Q: What chemical problem does this site on the Gallaecimonas phosphohistidine phosphatase pose for a nanobody?

A: It combines an exposed strand, whose backbone offers hydrogen bonds, with a greasy patch beside a helix and scattered charges of both signs. A binder has to fit the nonpolar surface without stranding the polar groups around it. The structures and binding effects here all come from computation, not measurement, and may be mistaken.

Q: The target sequence is MQILVMRHGEAEPQITHDAERRLTALGQQQAQAQGQWLKSLGWTPDALWVSTYLRAQQTAEQTLRALDAHPKRLVLPELTPDGNAGAVADLVAASPEIERLLIVSHMPLVSYLVEKLVPGEVPMAFATAQIVVIDIEDGKAKVSLRQLSSVD

The starting nanobody is QVQLVESGGGSVQAGGSLRLSCAASGSTSNIDRYGWFRQAPGKEREGVAALRAGNQRTYYANSVKGRFTVSLDNAKNTVYLQMNSLKPEDTALYYCAALLLRSPGKGTYKGSLYWGQGTQVTVSA

Predicted structure:
């Protein structure tokens, strides 16, 4: 099983509700670049899990469009900034049929999620649109790559 | 909304058996999967077993394979965890979870994850 944990792209400042913050033009380009990078590797998700928040949904949409991918999409409240990284890790454990999972979420949740999925991993900050690649084989998980977006 | 109520926990000696139940009520027709999880004192919650409601495929953590069995009674909306050959290391608070899916169409699902309150299992040496 391979899991790609992605922080949303750059977003506009909060005006009224944090959940309604949109990606900036730069944030959209950051996500497009990550999708193009994944396409160049021949990688495609069979599942997408994404936060209810608009900026995460827009990040996922731009990434999948550039990748030309059409995975089963699951929107989860547990992937919001105040969500439950432990519950997300539990759902991963309950979803062994998924081979290639893309998760799009927020700081700090993405850092906690990597720690939950890879015991002993030191929590590190994500840049906007950054992807952390986790390989799980025979119940053993490791971080194999930390990919910054080529657009900053 | 779905409500989950666990029952059947208790104290047993090592080598004993227990059967946990998780009764689901409310909008149960949209349940995609059930999961059993446990949390021992001072440890993080871990997955124990899962069941896909649509095809009843089962999945187990390596630590419980061959000892625990998950099953579903669709008529009662109740998932069970049969725990055999219990060890002191199985001592934990056991939680039931359910993932509900709603589809507005177009290959997108809105997921809602519901948790029970947990039931205590204590296995003495």
């Amino acid at each position: 099983m391979q899991i790609l944990v992605m922080r949303h792209g750059e977003a506009e400042p909060q005006i009224t509700h944090d959940a309604e913050r949109r990606l900036t033009a730069l944030g959209q380009q950051q996500a497009q670049a990550q999708g193009q990078w994944l396409k160049s590797l021949g990688w495609t998700p069979d599942a997408l899990w994404v936060s209810t928040y608009l900026r995460a949904q827009q990040t996922a949409e731009q990434t999948l469009r550039a990748l030309d991918a059409h995975p089963k999409r699951l929107v989860l409240p547990e992937l919001t900034p105040d969500g439950n990284a432990g519950a997300v890790a539990d759902l991963v454990a309950a979803s062994p049929e998924i081979e290639r999972l893309l998760i799009v979420s927020h700081m700090p949740l993405v850092s906690y999620l990597v720690e939950k999925l890879v015991p002993g991993e030191v929590p590190m900050a994500f840049a906007t649109a950054q992807i952390v690649v986790i390989d799980i084989e025979d119940g053993k998980a490791k971080v194999s790559l930390r990919q910054l977006s080529s657009v900053d | 909304q779905v409500q989950l109520v666990e029952s059947g926990g208790g104290s047993v000696q090592a080598g004993g058996s227990l059967r946990l139940s998780c009764a689901a009520s409310g909008s149960t027709s949209n349940i995609d999967r059930y999961g059993w999880f446990r949390q021992a004192p001072g440890k993080e919650r871990e997955g124990v077993a899962a069941l896909r409601a649509g095809n009843q495929r089962t999945y187990y953590a390596n630590s419980v394979k061959g000892r625990f069995t998950v099953s579903l009674d669709n008529a009662k909306n109740t998932v069970y965890l049969q725990m055999n050959s219990l060890k002191p290391e199985d001592t934990a608070l056991y939680y039931c979870a359910a993932l509900l899916l709603r589809s507005p169409g177009k290959g997108t699902y809105k997921g809602s994850l519901y948790w029970g309150q947990g039931t205590q299992v204590t296995v003495s040496a």

How do they meet?

A: Numbering runs sequentially along each chain, with no antibody scheme. In CDR3, the binder's G107, Y109 and G111 pair backbone to backbone with the target's strand at R73 and V75. The binder's R33 and R52 form salt bridges with the target's E97. From the framework, F37 and W115 rest against the target's D90, and E44 pairs with its K116.

Q: True or false: the R33V/G111F mutant is predicted to outperform the starting design.

A: False, it is predicted to fall far behind, and no reliable bound arrangement emerges. In CDR1, R33 hydrogen-bonds to the target's S95 and the backbone of A94, besides pairing with E97. Valine can do none of that. Phenylalanine also puts a bulky ring where G111 lies against the target's strand. Either substitution could be responsible, and this mutant cannot separate them.

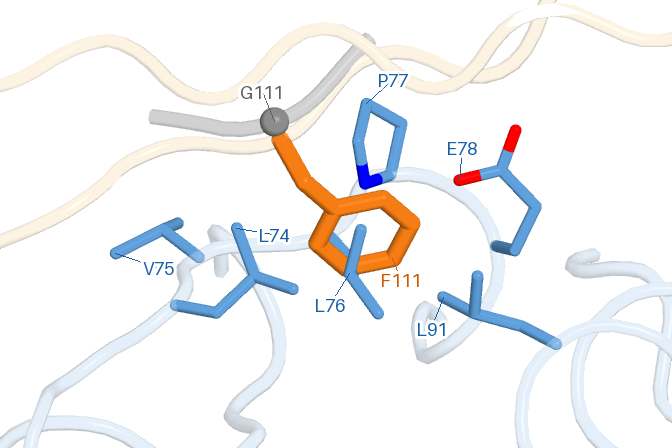
G111F is overlaid on the earlier design's pose, with the old residue gray, the new side chain orange, and the target's L74 to E78 and L91 blue. Here and below, any dashes link polar atoms that lie close in one sampled model; the text counts only contacts that most of the models share.

Q: Does Y109L help or hurt?

A: It hurts badly in the prediction, leaving no trustworthy pose. The binder's Y109 lies against the target's K72 while its backbone bonds to R73 and V75. Leucine has the same backbone groups, so the flat aromatic side chain probably helps hold this part of CDR3 in place.

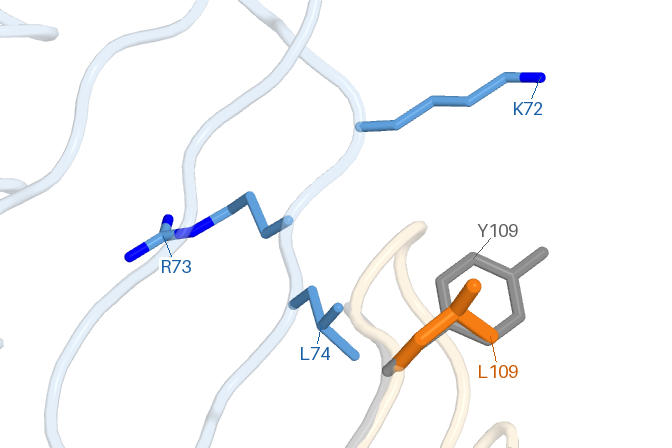
Y109L is shown beside the target's K72, R73 and L74.

Q: Is P104L likely to make the binder stickier?

A: Yes, it is predicted to be much stickier, and it becomes the best design so far. The proline in CDR3 has no lasting contact with the target, and the leucine only grazes the target's V75. That seems too little to explain so large a gain. Leucine may also let the loop settle more comfortably.

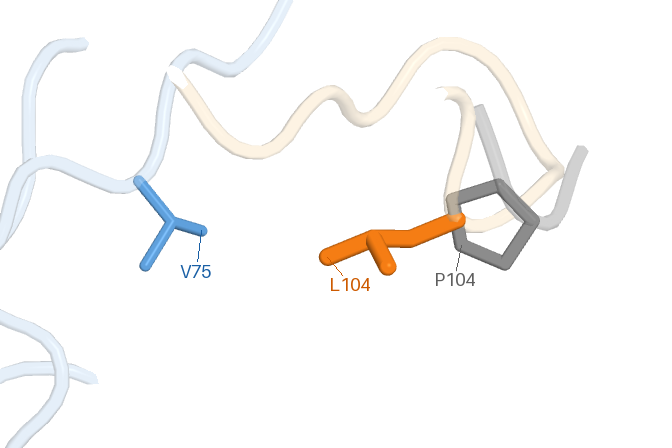
P104L is shown near the target's V75.

Q: With L104 in place, is predicted binding stronger or weaker for L99M?

A: Much weaker. The binder's L99, early in CDR3, sits against L91 on the target's helix, and methionine keeps that contact. The contacts therefore don't explain the loss, though a branched leucine may fit this spot better than a longer, more flexible chain.

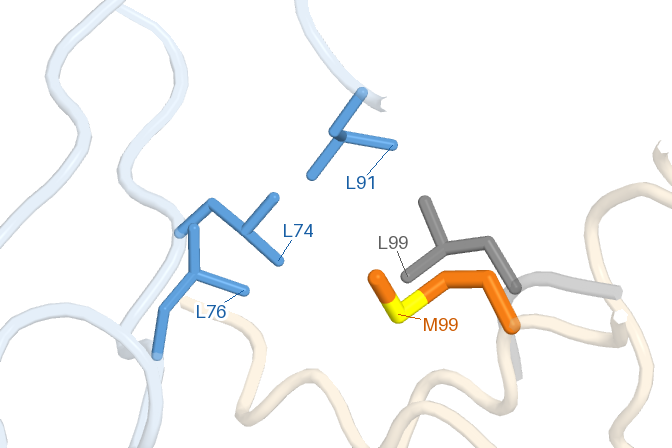
L99M is shown with the target's L74, L76 and L91.

Q: Is R33E something I'd regret ordering?

A: Probably, since predicted binding gets far worse. Glutamate touches the target's A94, but arginine's hydrogen bonds to A94 and S95 and its salt bridge to E97 are gone. An added contact between the binder's E44 and the target's K116 does not compensate. Both valine and glutamate lack arginine's positive charge and hydrogen-bond donors, and glutamate may also repel E97.

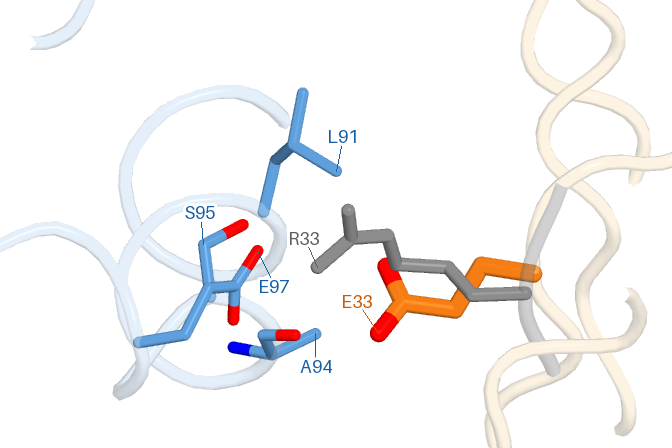
R33E is shown with the target's L91, A94, S95 and E97.

Q: True or false: L101D would outperform the best design so far.

A: True, it is predicted to bind better, and it is carried forward. The CDR3 leucine only skims the target's K72 and L74, whereas aspartate forms a salt bridge with K72. The binder's Y59 also gains contact with the target's E97. The likely benefit is trading a little-used greasy group for a charge that complements its neighbor.

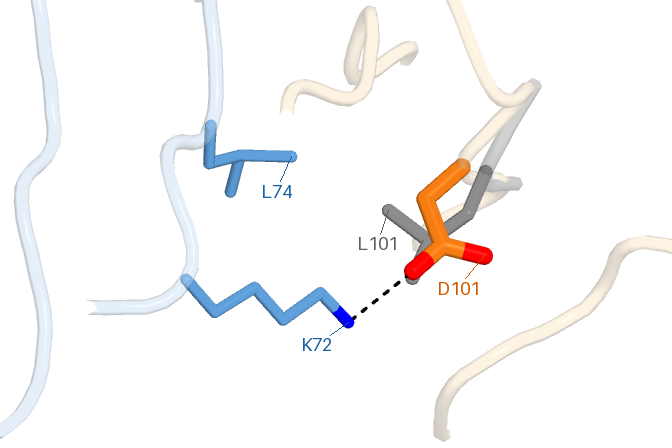
L101D is shown beside the target's K72 and L74.

Q: On the design carrying D101 and L104, does L99P help or hurt?

A: It is predicted to hurt severely, and the complex can no longer be placed with confidence. Proline is probably too short to reproduce leucine's fit against the target's L91. It also removes a backbone hydrogen-bond donor and could distort the base of CDR3.

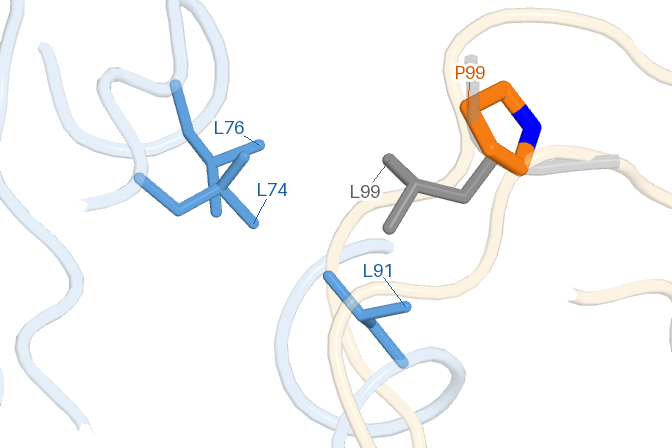
L99P is overlaid on the earlier design's pose, near the target's L74, L76 and L91.

Q: Is G111A likely to make the binder stickier?

A: No, it is expected to be far less sticky. Alanine keeps the backbone bond to the target's V75 and adds contacts with L74 and L76. The binder's Y109 also reaches L74, while its R33 loses close packing with the target's A94. Extra contacts need not mean a better fit: even a methyl group may crowd this position and shift the binder, which would also be consistent with the phenylalanine mutant.

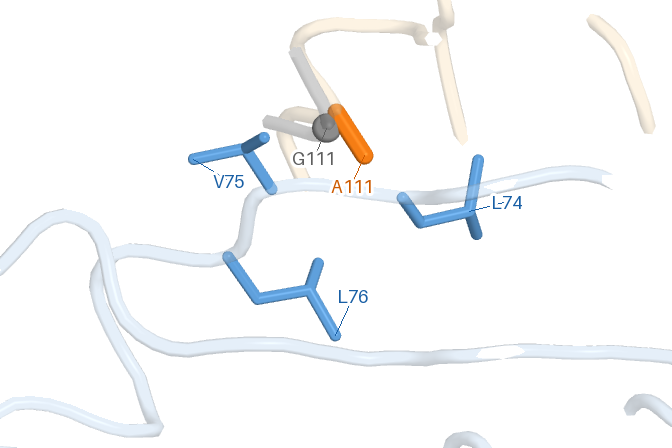
G111A is shown against the target's L74, V75 and L76.

Q: Pick the word for the predicted binding of S103P/G107N: stronger or weaker?

A: Stronger, and both CDR3 substitutions join the best design so far. N107 keeps glycine's backbone pairing with the target's R73, and adds a hydrogen bond to the backbone of P71 and a contact with K72. Neither serine nor proline at 103 engages the target consistently, though proline could stiffen the loop. The new contacts are suggestive, but neither substitution is tested alone.

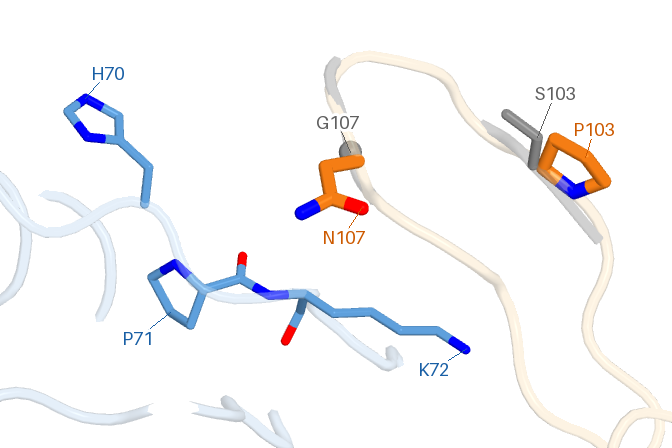
The S103P/G107N mutant is shown near the target's H70, P71 and K72.

Q: Would I regret ordering G111A on this updated design?

A: Probably, as predicted binding drops sharply again. Alanine still bonds to the target's V75 and presses on L74 and L76, and the binder's Y109 again picks up L74. This time R33 loses no contact, so that earlier loss is unlikely to be the whole explanation. Crowding at the strand remains plausible.

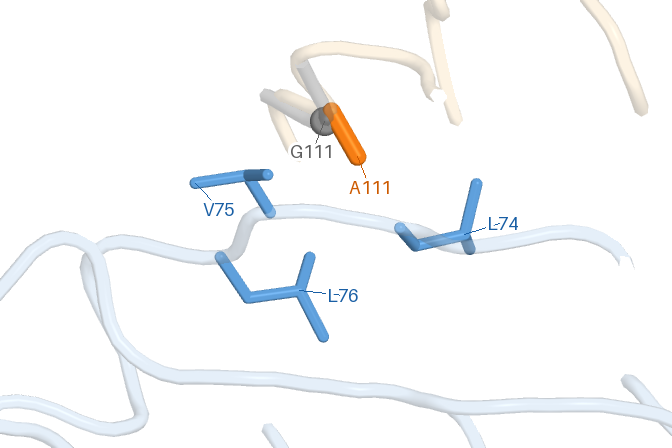
G111A in the updated design is shown with the target's L74, V75 and L76.

Q: True or false: K110L/G111A would beat the best design so far.

A: False, it is predicted to underperform. The binder's K110 only brushes the target's L74 and V75, while leucine settles against V75 and P77. A111 and Y109 make the same added contacts as before. The loss is smaller than with G111A alone, so leucine may offset some of it, but its effect beside a glycine is unknown.

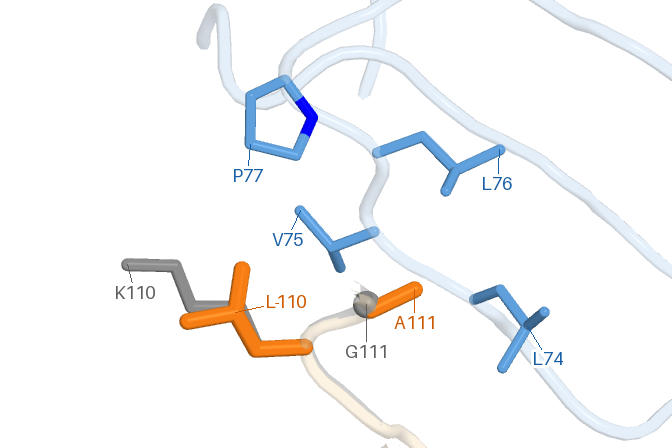
K110L/G111A is shown along the target's L74, V75, L76 and P77.

Q: Does L99H help or hurt?

A: It hurts a great deal, by prediction. In this design the binder's L99 touches the target's L74 and L91. Histidine reaches both, but the binder's L113 loses contact with the target's E78. A flat, polar ring probably suits these leucines poorly. Together with methionine and proline, this suggests that the position needs leucine's shape as well as its greasiness.

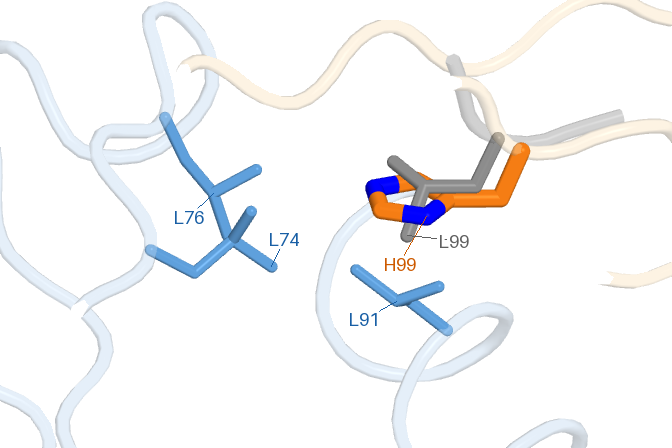
L99H is shown among the target's L74, L76 and L91.

Q: Is R52I likely to make the binder stickier?

A: No, predicted binding is about unchanged, and the best design so far keeps its arginine. Isoleucine gives up this CDR2 residue's salt bridge and makes only a glancing contact with the target's E97. That bridge may be dispensable because the binder's R33 also pairs with E97.

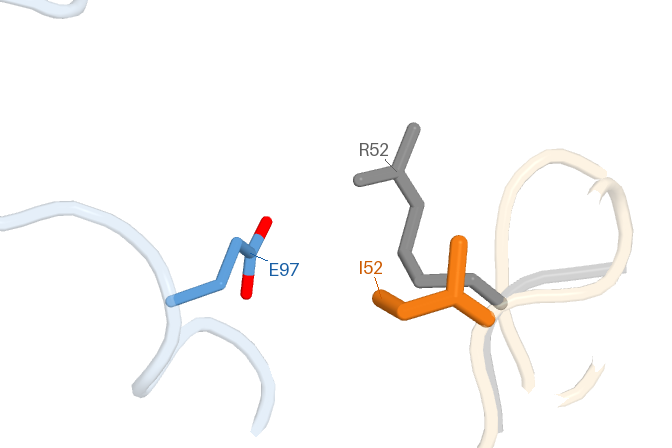
R52I is shown beside the target's E97.

Q: Is R52I/G111A predicted to bind more strongly or more weakly?

A: More weakly. I52 again gives up the bridge to the target's E97, and A111 touches L74 while keeping its bond to V75. The binder's F37 and Y109 gain contacts with the target's A94 and L74, respectively, while its R33 loses packing against S95 and its L113 against E78. Since R52I alone is neutral, alanine is the likelier cause. The contacts don't explain why the loss is milder than with G111A alone.

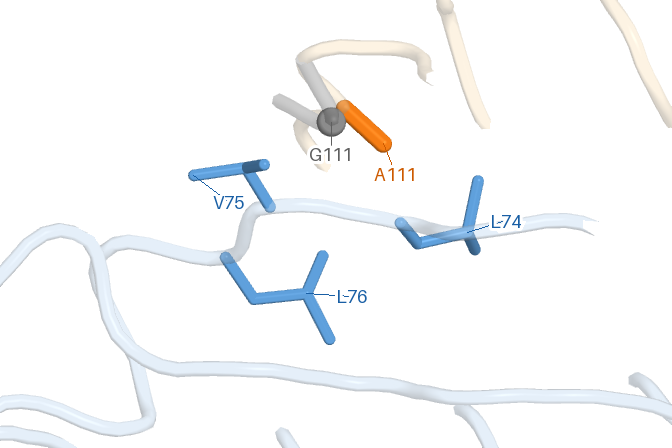
G111A in the double mutant is shown with the target's L74, V75 and L76.

Q: Is L104G something I'd regret ordering?

A: Probably, because predicted binding gets worse. Glycine loses leucine's light touch on the target's V75. Leucine comes out ahead of both proline and glycine, so its advantage seems to go beyond removing proline. Its side chain or its influence on loop shape may matter.

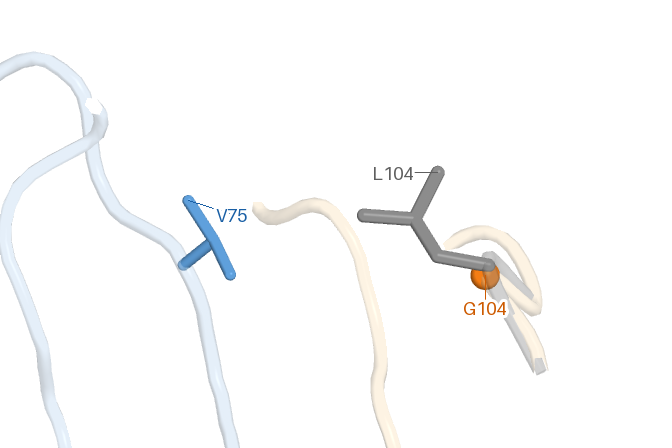
L104G is shown near the target's V75.

Q: Which design is best overall?

A: The one carrying L101D/S103P/P104L/G107N, which is predicted to bind far better than the start, with a confidently modelled interface.

Its sequence is QVQLVESGGGSVQAGGSLRLSCAASGSTSNIDRYGWFRQAPGKEREGVAALRAGNQRTYYANSVKGRFTVSLDNAKNTVYLQMNSLKPEDTALYYCAALLDRPLGKNTYKGSLYWGQGTQVTVSA

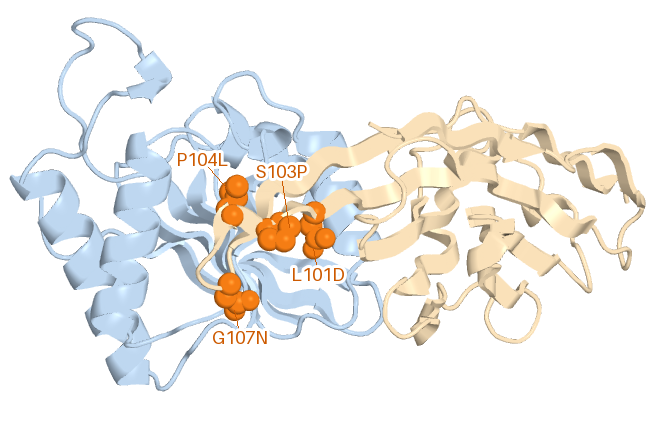
The final complex shows the target in pale blue and the binder in pale orange, with side chains that differ from the start as orange spheres.

Q: So what does this target want from a binder?

A: The predictions favor a CDR3 that pairs with the target's R73 and V75 backbone, with tyrosine at binder position 109 and glycine at 111. They favor leucine at 99 against the target's L74 and L91, arginine at 33 for its A94, S95 and E97, and aspartate at 101 for its K72. Leucine is preferred at 104, and P103 and N107 are favored as a pair. The binder's R52 appears replaceable, while its framework contacts with the target's D90 and K116 are untested.

The predictions argue against adding a side chain at 111, swapping out the leucine at 99, removing the ring at 109, or reversing the charge at 33.